Q: The target is the BON domain-containing protein from a Planctomycetales bacterium, and the binder is a nanobody.

Target sequence: MSRMPAVTARPNVDRPHAPYHDSPTTNGTVERIAEQAEKNLRDSPYLVLRNVLCDFDGHVLTLRGRLPSFHMKQVAQTIVGNLEAVQRVDNRIEVHSCH

Starting nanobody: QVQLQESGGGLVQAGGSLRLSCAASGNTFNIDFMGWYRQAPGKERELVASISSEGYTVYADSVKGRFTISRDNAKNTVYLQMNSLKPEDTAVYYCAALVLLGGGYDDPYGDYTEYWGQGTQVTVSS

A model of the two together, with the target as the first chain:
């Protein structure tokens, strides 16, 4: 058997835990959307995107952090904006470009 | 130094198709990914699609299922196949290339240089 860590490369162990209600929109759902957004960024092949933090208020997902280019800022926004529950992205990422 | 040349824009009826091409020349060995942006009059430039050298793709939600990005690494050329075009797709489409010059994958301030084409007009009439 290959040696896999018994825990987790997987962010799922970071999931908060909160008990779900049958409602499609609960406090746990808001927290899971932010966690899923951060997971999608971490799972991309662009390692700099792992530096992006997400906060979700139920409608607007806010992105914060620093990225090395405008293109990477837009890639981050596109990845998280594809989540169904996200109506708007407030992209507050700061760009530090070498040009 | 990288130069980008777009082609394939034009006028098309709603429901029609166009294929954009963007050829990169110059020092192309360090191109990490290429992509397409668009800018309609009075709007901000937005990412339409990007593709990494290994084939990882990202699409704006507004174009998913209709647009396909592809890349020929041997020719350093990226393509955007645009199907089922709508009047709201009308914009100037810009090619972009991103070159990683330094820094590690874990460095949040890695040195990237962005290169942009001059743009090609796509007009979708209703």
């Amino acid at each position: 058997m290959s040696r896999m860590p018994a825990v987790t490369a997987r962010p799922n162990v970071d999931r908060p835990h909160a008990p779900y209600h049958d409602s499609p929109t609960t406090n746990g759902t808001v927290e899971r959307i932010a966690e899923q957004a951060e997971k999608n960024l971490r799972d991309s092949p662009y390692l700099v995107l792992r530096n992006v933090l997400c906060d979700f208020d139920g409608h607007v997902l806010t992105l914060r952090g620093r990225l090395p280019s405008f293109h990477m800022k837009q890639v981050a926004q596109t990845i998280v904006g594809n989540l169904e529950a996200v109506q708007r992205v407030d992209n507050r990422i700061e760009v530090h470009s070498c040009h | 130094q990288v130069q980008l040349q777009e082609s394939g824009g034009g006028l098309v009826q709603a429901g029609g198709s166009l294929r954009l091409s963007c050829a990169a020349s110059g020092n192309t060995f360090n191109i990490d990914f290429m992509g397409w942006y668009r800018q309609a009059p009075g709007k901000e430039r937005e990412l339409v699609a990007s593709i990494s050298s290994e084939g990882y793709t990202v699409y704006a939600d507004s174009v998913k299922g209709r647009f396909t990005i592809s890349r020929d690494n041997a020719k350093n050329t990226v393509y955007l196949q645009m199907n089922s075009l709508k009047p709201e797709d009308t914009a100037v489409y810009y090619c972009a290339a991103l070159v990683l010059l330094g820094g590690g994958y874990d460095d949040p301030y890695g040195d990237y240089t962005e290169y942009w084409g001059q743009g090609t007009q796509v007009t979708v009439s209703s």

How does this design sit on the target?

A: The prediction finds no reliable placement for it. All structures here are computed rather than measured, and each effect on binding is a judgment drawn from how a model rates the interface. Residues are numbered sequentially along each chain, not by an antibody scheme.

Q: What does Y56W do, in the nanobody's CDR2?

A: With no settled pose, Y56 has no contacts to assign. The mutation is predicted to be highly advantageous, and this mutant becomes the parent, the best design so far and the basis for further mutations. W56 lies against the target's loop residues S44, P45 and Y46 and its helical V75 and I79. The broad indole probably anchors the nanobody by bridging loop and helix.

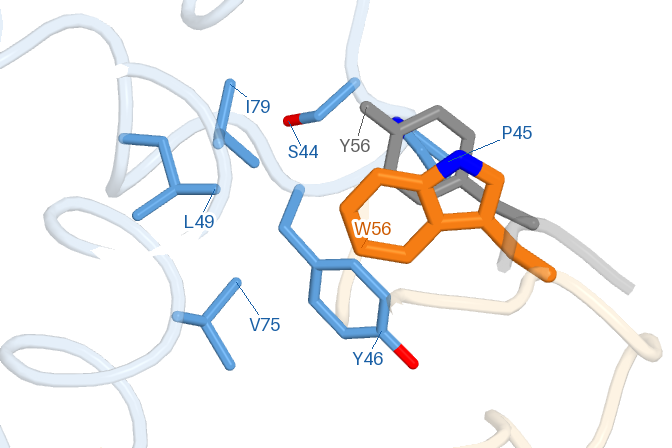
Y56W with target S44, P45, Y46, L49, V75 and I79, showing the old side chain in gray, the new one in orange and the target in blue. Here and below, any dashes link polar atoms that lie close in one sampled model; only those that persist from model to model count as bonds in the text.

Q: What about Y105G in CDR3?

A: Y105 rests on target P45 and Y46, and its backbone hydrogen-bonds to that of target L47. The mutant is inferior by the score. G105 only grazes target V48, and binder P108 leaves target L47, although binder E114 gains contact with target S69. Glycine removes the ring and likely loosens the loop.

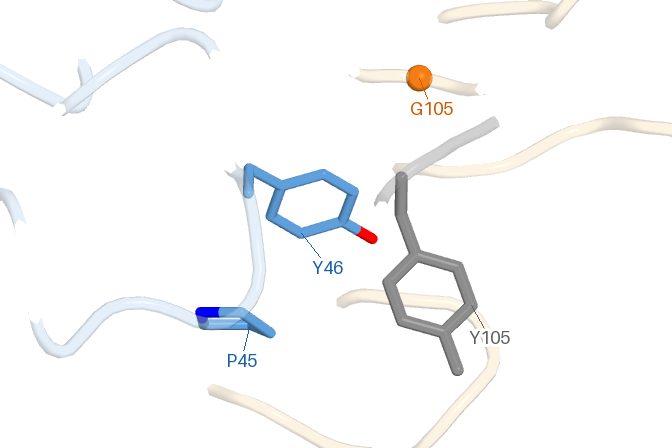
Y105G beside target P45 and Y46.

Q: And D111V, in the same loop?

A: D111 just brushes target P68 and C98. Valine is predicted to weaken binding. It sits more firmly against C98, but three binder-to-target contacts disappear: W56 with V75, L101 with H99, and E114 with F70. The local gain seems to come at the expense of the wider fit.

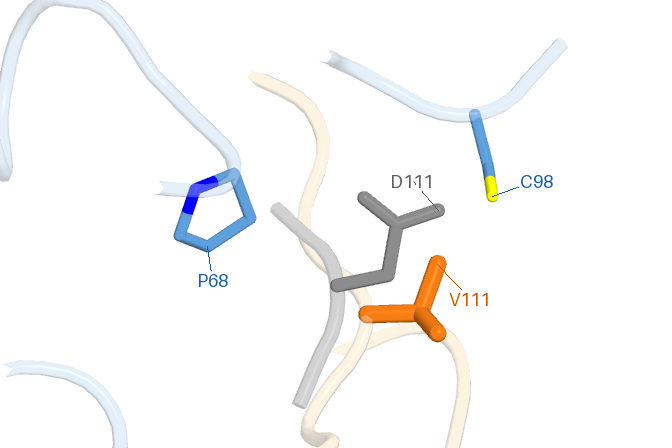
D111V with target P68 and C98.

Q: How does S50N fare in CDR2?

A: S50 makes only glancing contact with target H71. The change is predicted to be severely damaging, and the nanobody no longer docks convincingly. Asparagine is also polar but larger, so space beside H71 may be tight.

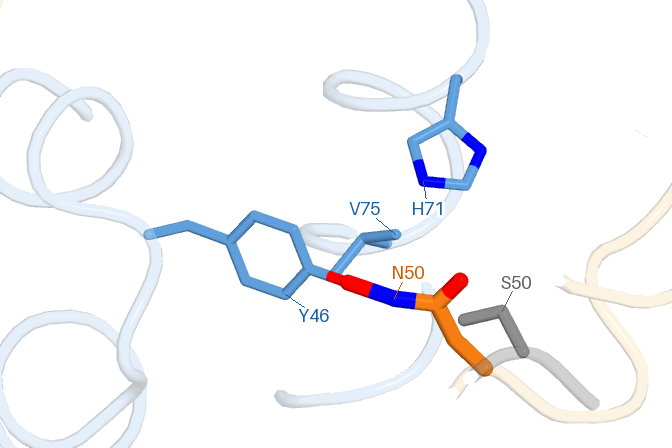
S50N near target Y46, H71 and V75.

Q: What happens with F33Y in CDR1?

A: F33 nestles among target Y46, H71 and M72. By the score, the mutant is far inferior, and it has no dependable pose. The added hydroxyl may crowd this spot, or be buried without a hydrogen-bond partner.

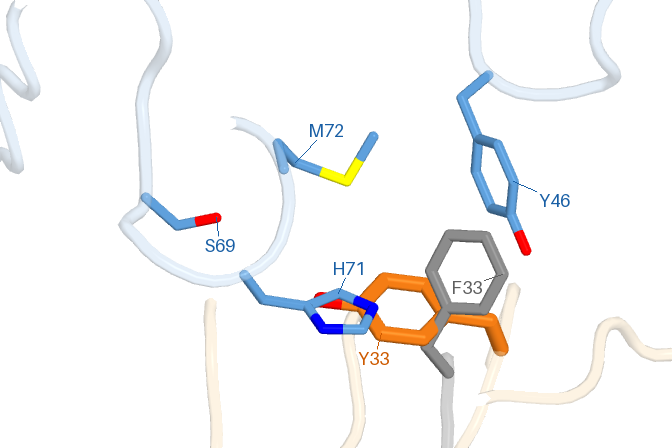
F33Y among target Y46, S69, H71 and M72.

Q: What does Y112L do in CDR3?

A: Y112 leans on target P68 and M72. Leucine is predicted to weaken binding sharply, leaving the placement uncertain. Although hydrophobic, it probably lacks the reach and flat face to cover both residues.

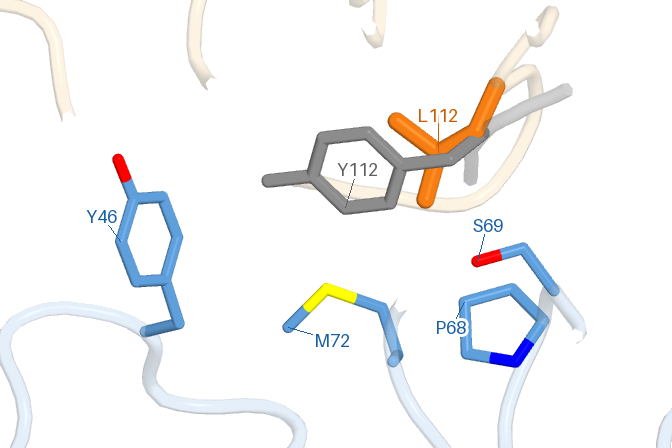
Y112L with target Y46, P68, S69 and M72.

Q: What about F33M?

A: The parent still has F33 against target Y46, H71 and M72. Methionine is predicted to strengthen binding greatly, so the parent is now Y56W+F33M. M33 keeps all three contacts and adds target V75. A flexible, nonpolar chain can plausibly mold itself to a space that suits rigid phenylalanine less well and tyrosine worse still.

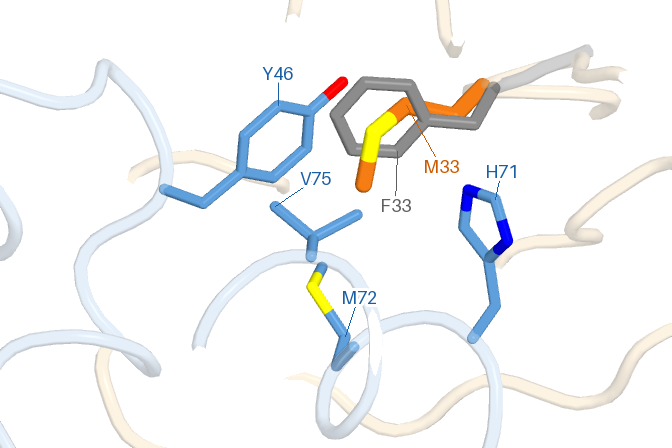
F33M among target Y46, H71, M72 and V75.

Q: And W56L on that parent?

A: W56 spans target S44, P45, Y46, V75 and I79. The mutation is predicted to be very damaging, and no trustworthy pose remains. Neither leucine here nor tyrosine in the starting design gives a settled complex, which suggests that the patch needs the full breadth of tryptophan.

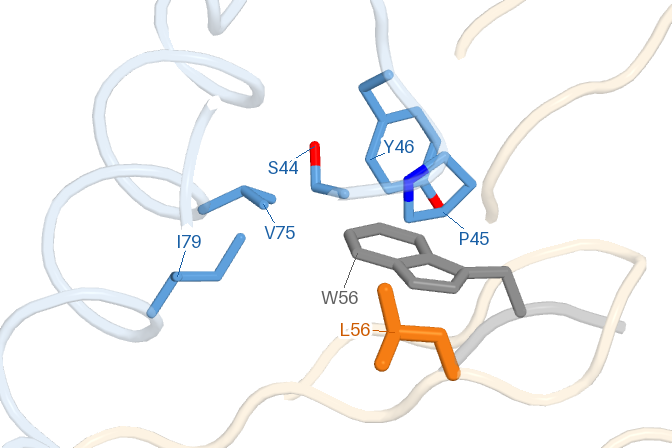
W56L with target S44, P45, Y46, V75 and I79.

Q: How does D32H fare in CDR1?

A: D32 lies against target Y46 and hydrogen-bonds to it. The mutant is much inferior by the score. H32 only skims target Y46 and M72. Binder S50 also loses the hydrogen bond it makes to target H71 in this parent, while binder W56 and Y105 part from target V75 and Y46, respectively. The aspartate's bond probably helps align the surrounding interface.

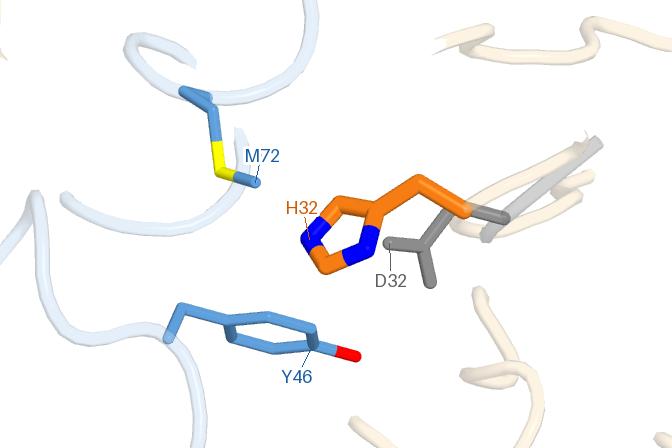
D32H beside target Y46 and M72.

Q: What happens with L98K in CDR3?

A: Binder L98 sits against target H71 and M72. A large loss of binding strength is predicted, and the model cannot place the mutant with confidence. Lysine likely pushes a charge into a sheltered spot that suits a nonpolar side chain.

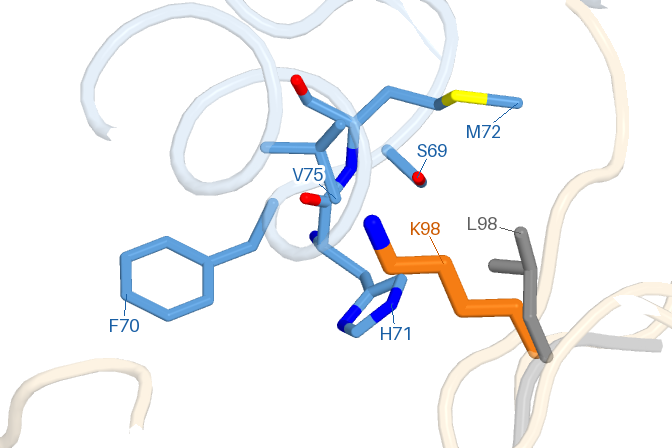
L98K laid onto the parent's pose, with target S69, F70, H71, M72 and V75.

Q: What about P108N, also in CDR3?

A: P108 touches target L47, and its backbone hydrogen-bonds to target N51. Asparagine is predicted to be tolerated, with about the same score, so the parent keeps proline. N108 makes no consistent target contact and binder Y105 leaves target Y46, but binder E114 gains a hydrogen bond to target S69. That gain may offset the losses, or the proline's contacts may matter little.

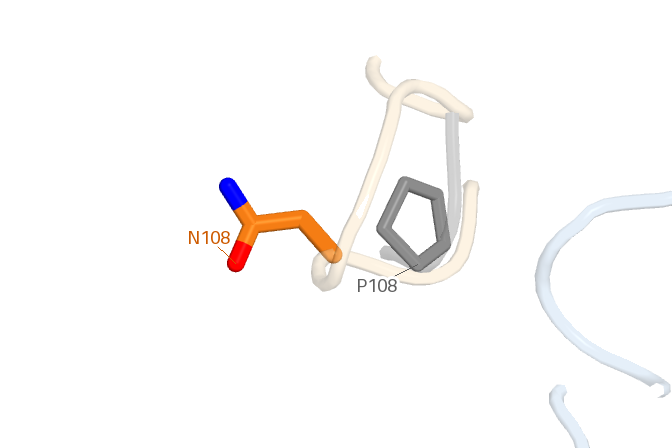
P108N with the parent laid onto the mutant's pose, and no target residue close enough to be drawn.

Q: What does E114A do?

A: In CDR3, E114 rests on target F70 and hydrogen-bonds to its backbone. Alanine is predicted to be highly damaging, with no clear docking left. A methyl group cannot make that bond, which may be what fastens the nanobody to the start of this target helix.

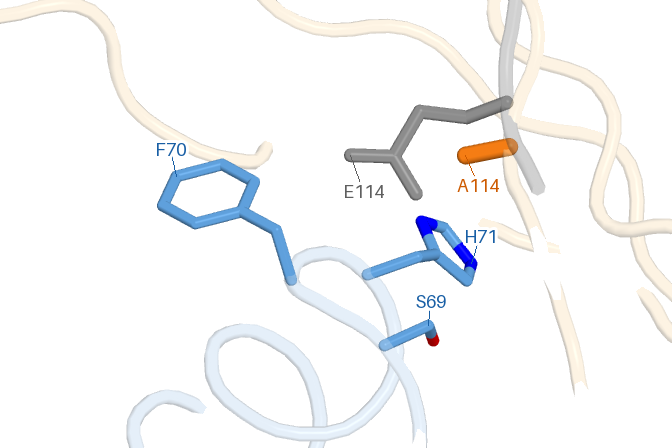
E114A near target S69, F70 and H71.

Q: And E114Y?

A: This replaces the same glutamate, bonded to the backbone of target F70. The mutant is far inferior by the score and likewise lacks a credible pose. Since both a small and a large replacement fare badly, the carboxylate is probably what counts. It is well suited to accepting bonds from the free backbone NH groups at the start of a helix.

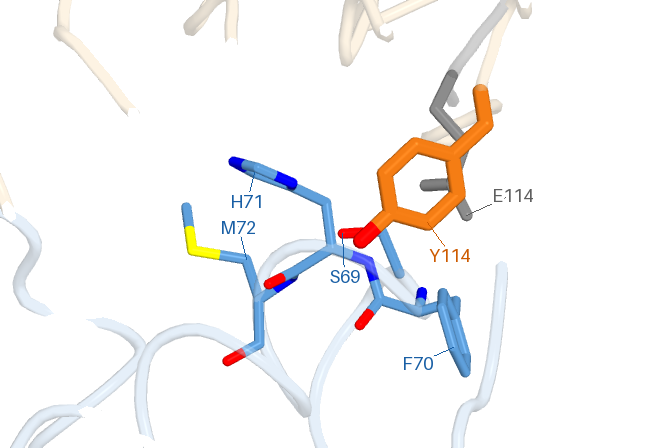
E114Y laid onto the parent's pose, with target S69, F70, H71 and M72.

Q: How does Y112F fare?

A: Binder Y112 covers target P68 and M72. Removing its hydroxyl is predicted to be tolerated, with no real gain, and tyrosine stays. F112 holds both contacts and also reaches target Y46. Set beside the leucine result, this suggests that the aromatic ring matters and the hydroxyl is dispensable.

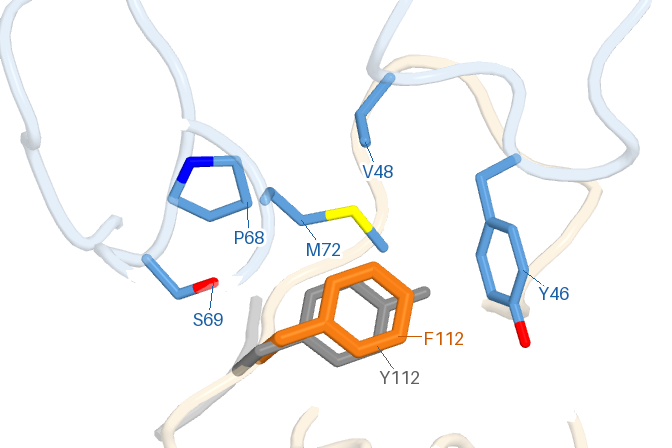
Y112F with target Y46, V48, P68, S69 and M72.

Q: What about D106V in CDR3?

A: D106 lightly touches target P45 and L47. The mutation is predicted to weaken binding. V106 only grazes target L47, and binder Y112 loses target M72, though binder E114 gains a hydrogen bond to target S69. A branched hydrophobic residue may shift the loop unfavorably.

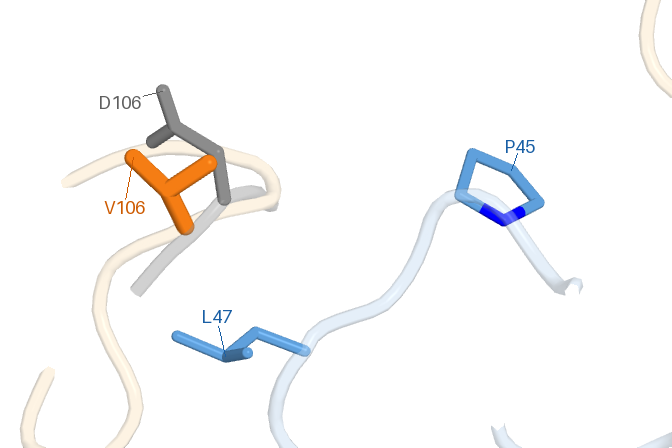
D106V beside target P45 and L47.

Q: And D106I?

A: It replaces the same aspartate at the fringe of target P45 and L47. This mutant too is inferior by the score. I106 does settle against target Y46 and V48, but binder Y105 loses Y46. Both branched replacements cost a neighboring tyrosine a contact, so aspartate may better support the loop's shape.

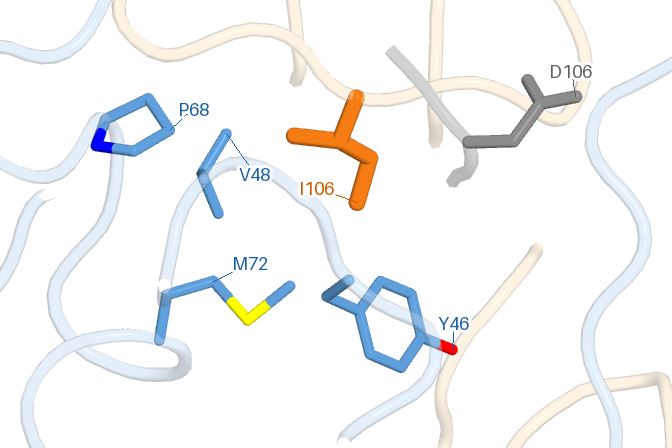
D106I with the parent laid onto the mutant's pose, showing target Y46, V48, P68 and M72.

Q: What happens with D32Y?

A: The parent's D32 touches and hydrogen-bonds to target Y46. Tyrosine is predicted to be severely damaging. Y32 lies against target M72 instead, and binder W56 loses target S44, Y46 and V75. As with histidine, a ring in place of the small acid forfeits the bond and appears to unseat the tryptophan.

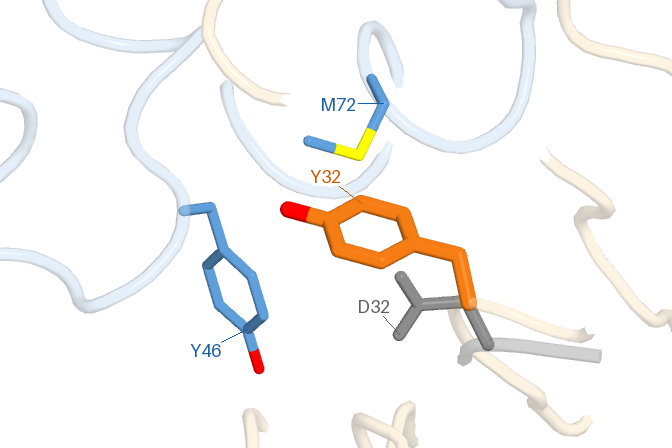
D32Y beside target Y46 and M72.

Q: What does G110P do in CDR3?

A: G110 makes faint contact with target V48 and P68. Proline is predicted to strengthen binding, and it is carried forward. P110 sits against V48, while neighboring binder Y109 gains contact with target V48 and L67 and a hydrogen bond to the L67 backbone. Proline restricts backbone motion, so it probably holds the loop in a shape that presents Y109 to the target.

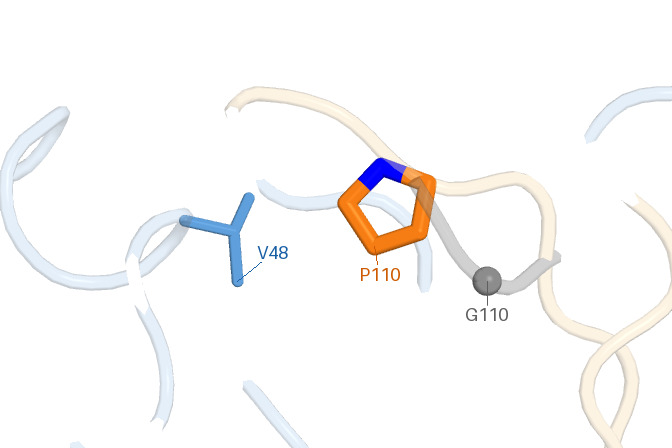
G110P beside target V48.

Q: Which design is best overall?

A: Y56W+F33M+G110P is far superior to the starting nanobody by the score, and its interface is predicted with confidence.

Final nanobody: QVQLQESGGGLVQAGGSLRLSCAASGNTFNIDMMGWYRQAPGKERELVASISSEGWTVYADSVKGRFTISRDNAKNTVYLQMNSLKPEDTAVYYCAALVLLGGGYDDPYPDYTEYWGQGTQVTVSS

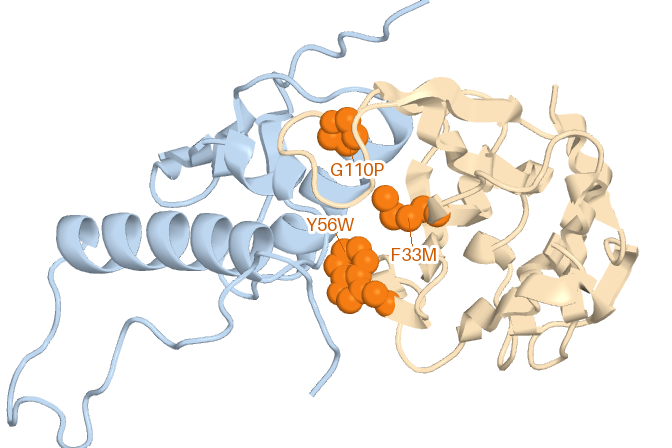
The final complex, with the target in pale blue, the nanobody in pale orange and the side chains that differ from the start as orange spheres.

Q: What does this target want from a binder?

A: The predictions favor a close fit around target Y46 and the helix running from F70 to N82. On the binder, that means a broad tryptophan at 56, a flexible methionine at 33, a nonpolar leucine at 98 and an aromatic ring, tyrosine or phenylalanine, at 112. The favored polar anchors are binder D32 to target Y46, small S50 to target H71, and E114 to the backbone of target F70 and H71. In CDR3, proline at 110 is preferred, apparently helping Y109 engage the target, while position 108 accepts proline or asparagine.

Binder Y37, L47 and W116 in the framework and V58 in CDR2 also line that helix, and the backbones of binder Y59 and D61 bond to target N82, though no mutation tests these positions.

The predictions disfavor rings at binder position 32, tyrosine at 33, a larger residue at 50, lysine at 98, glycine at 105, leucine at 56 or 112, and loss of the glutamate at 114. They also argue against branched hydrophobic residues in place of D106 or D111, where even a new local contact comes with losses elsewhere.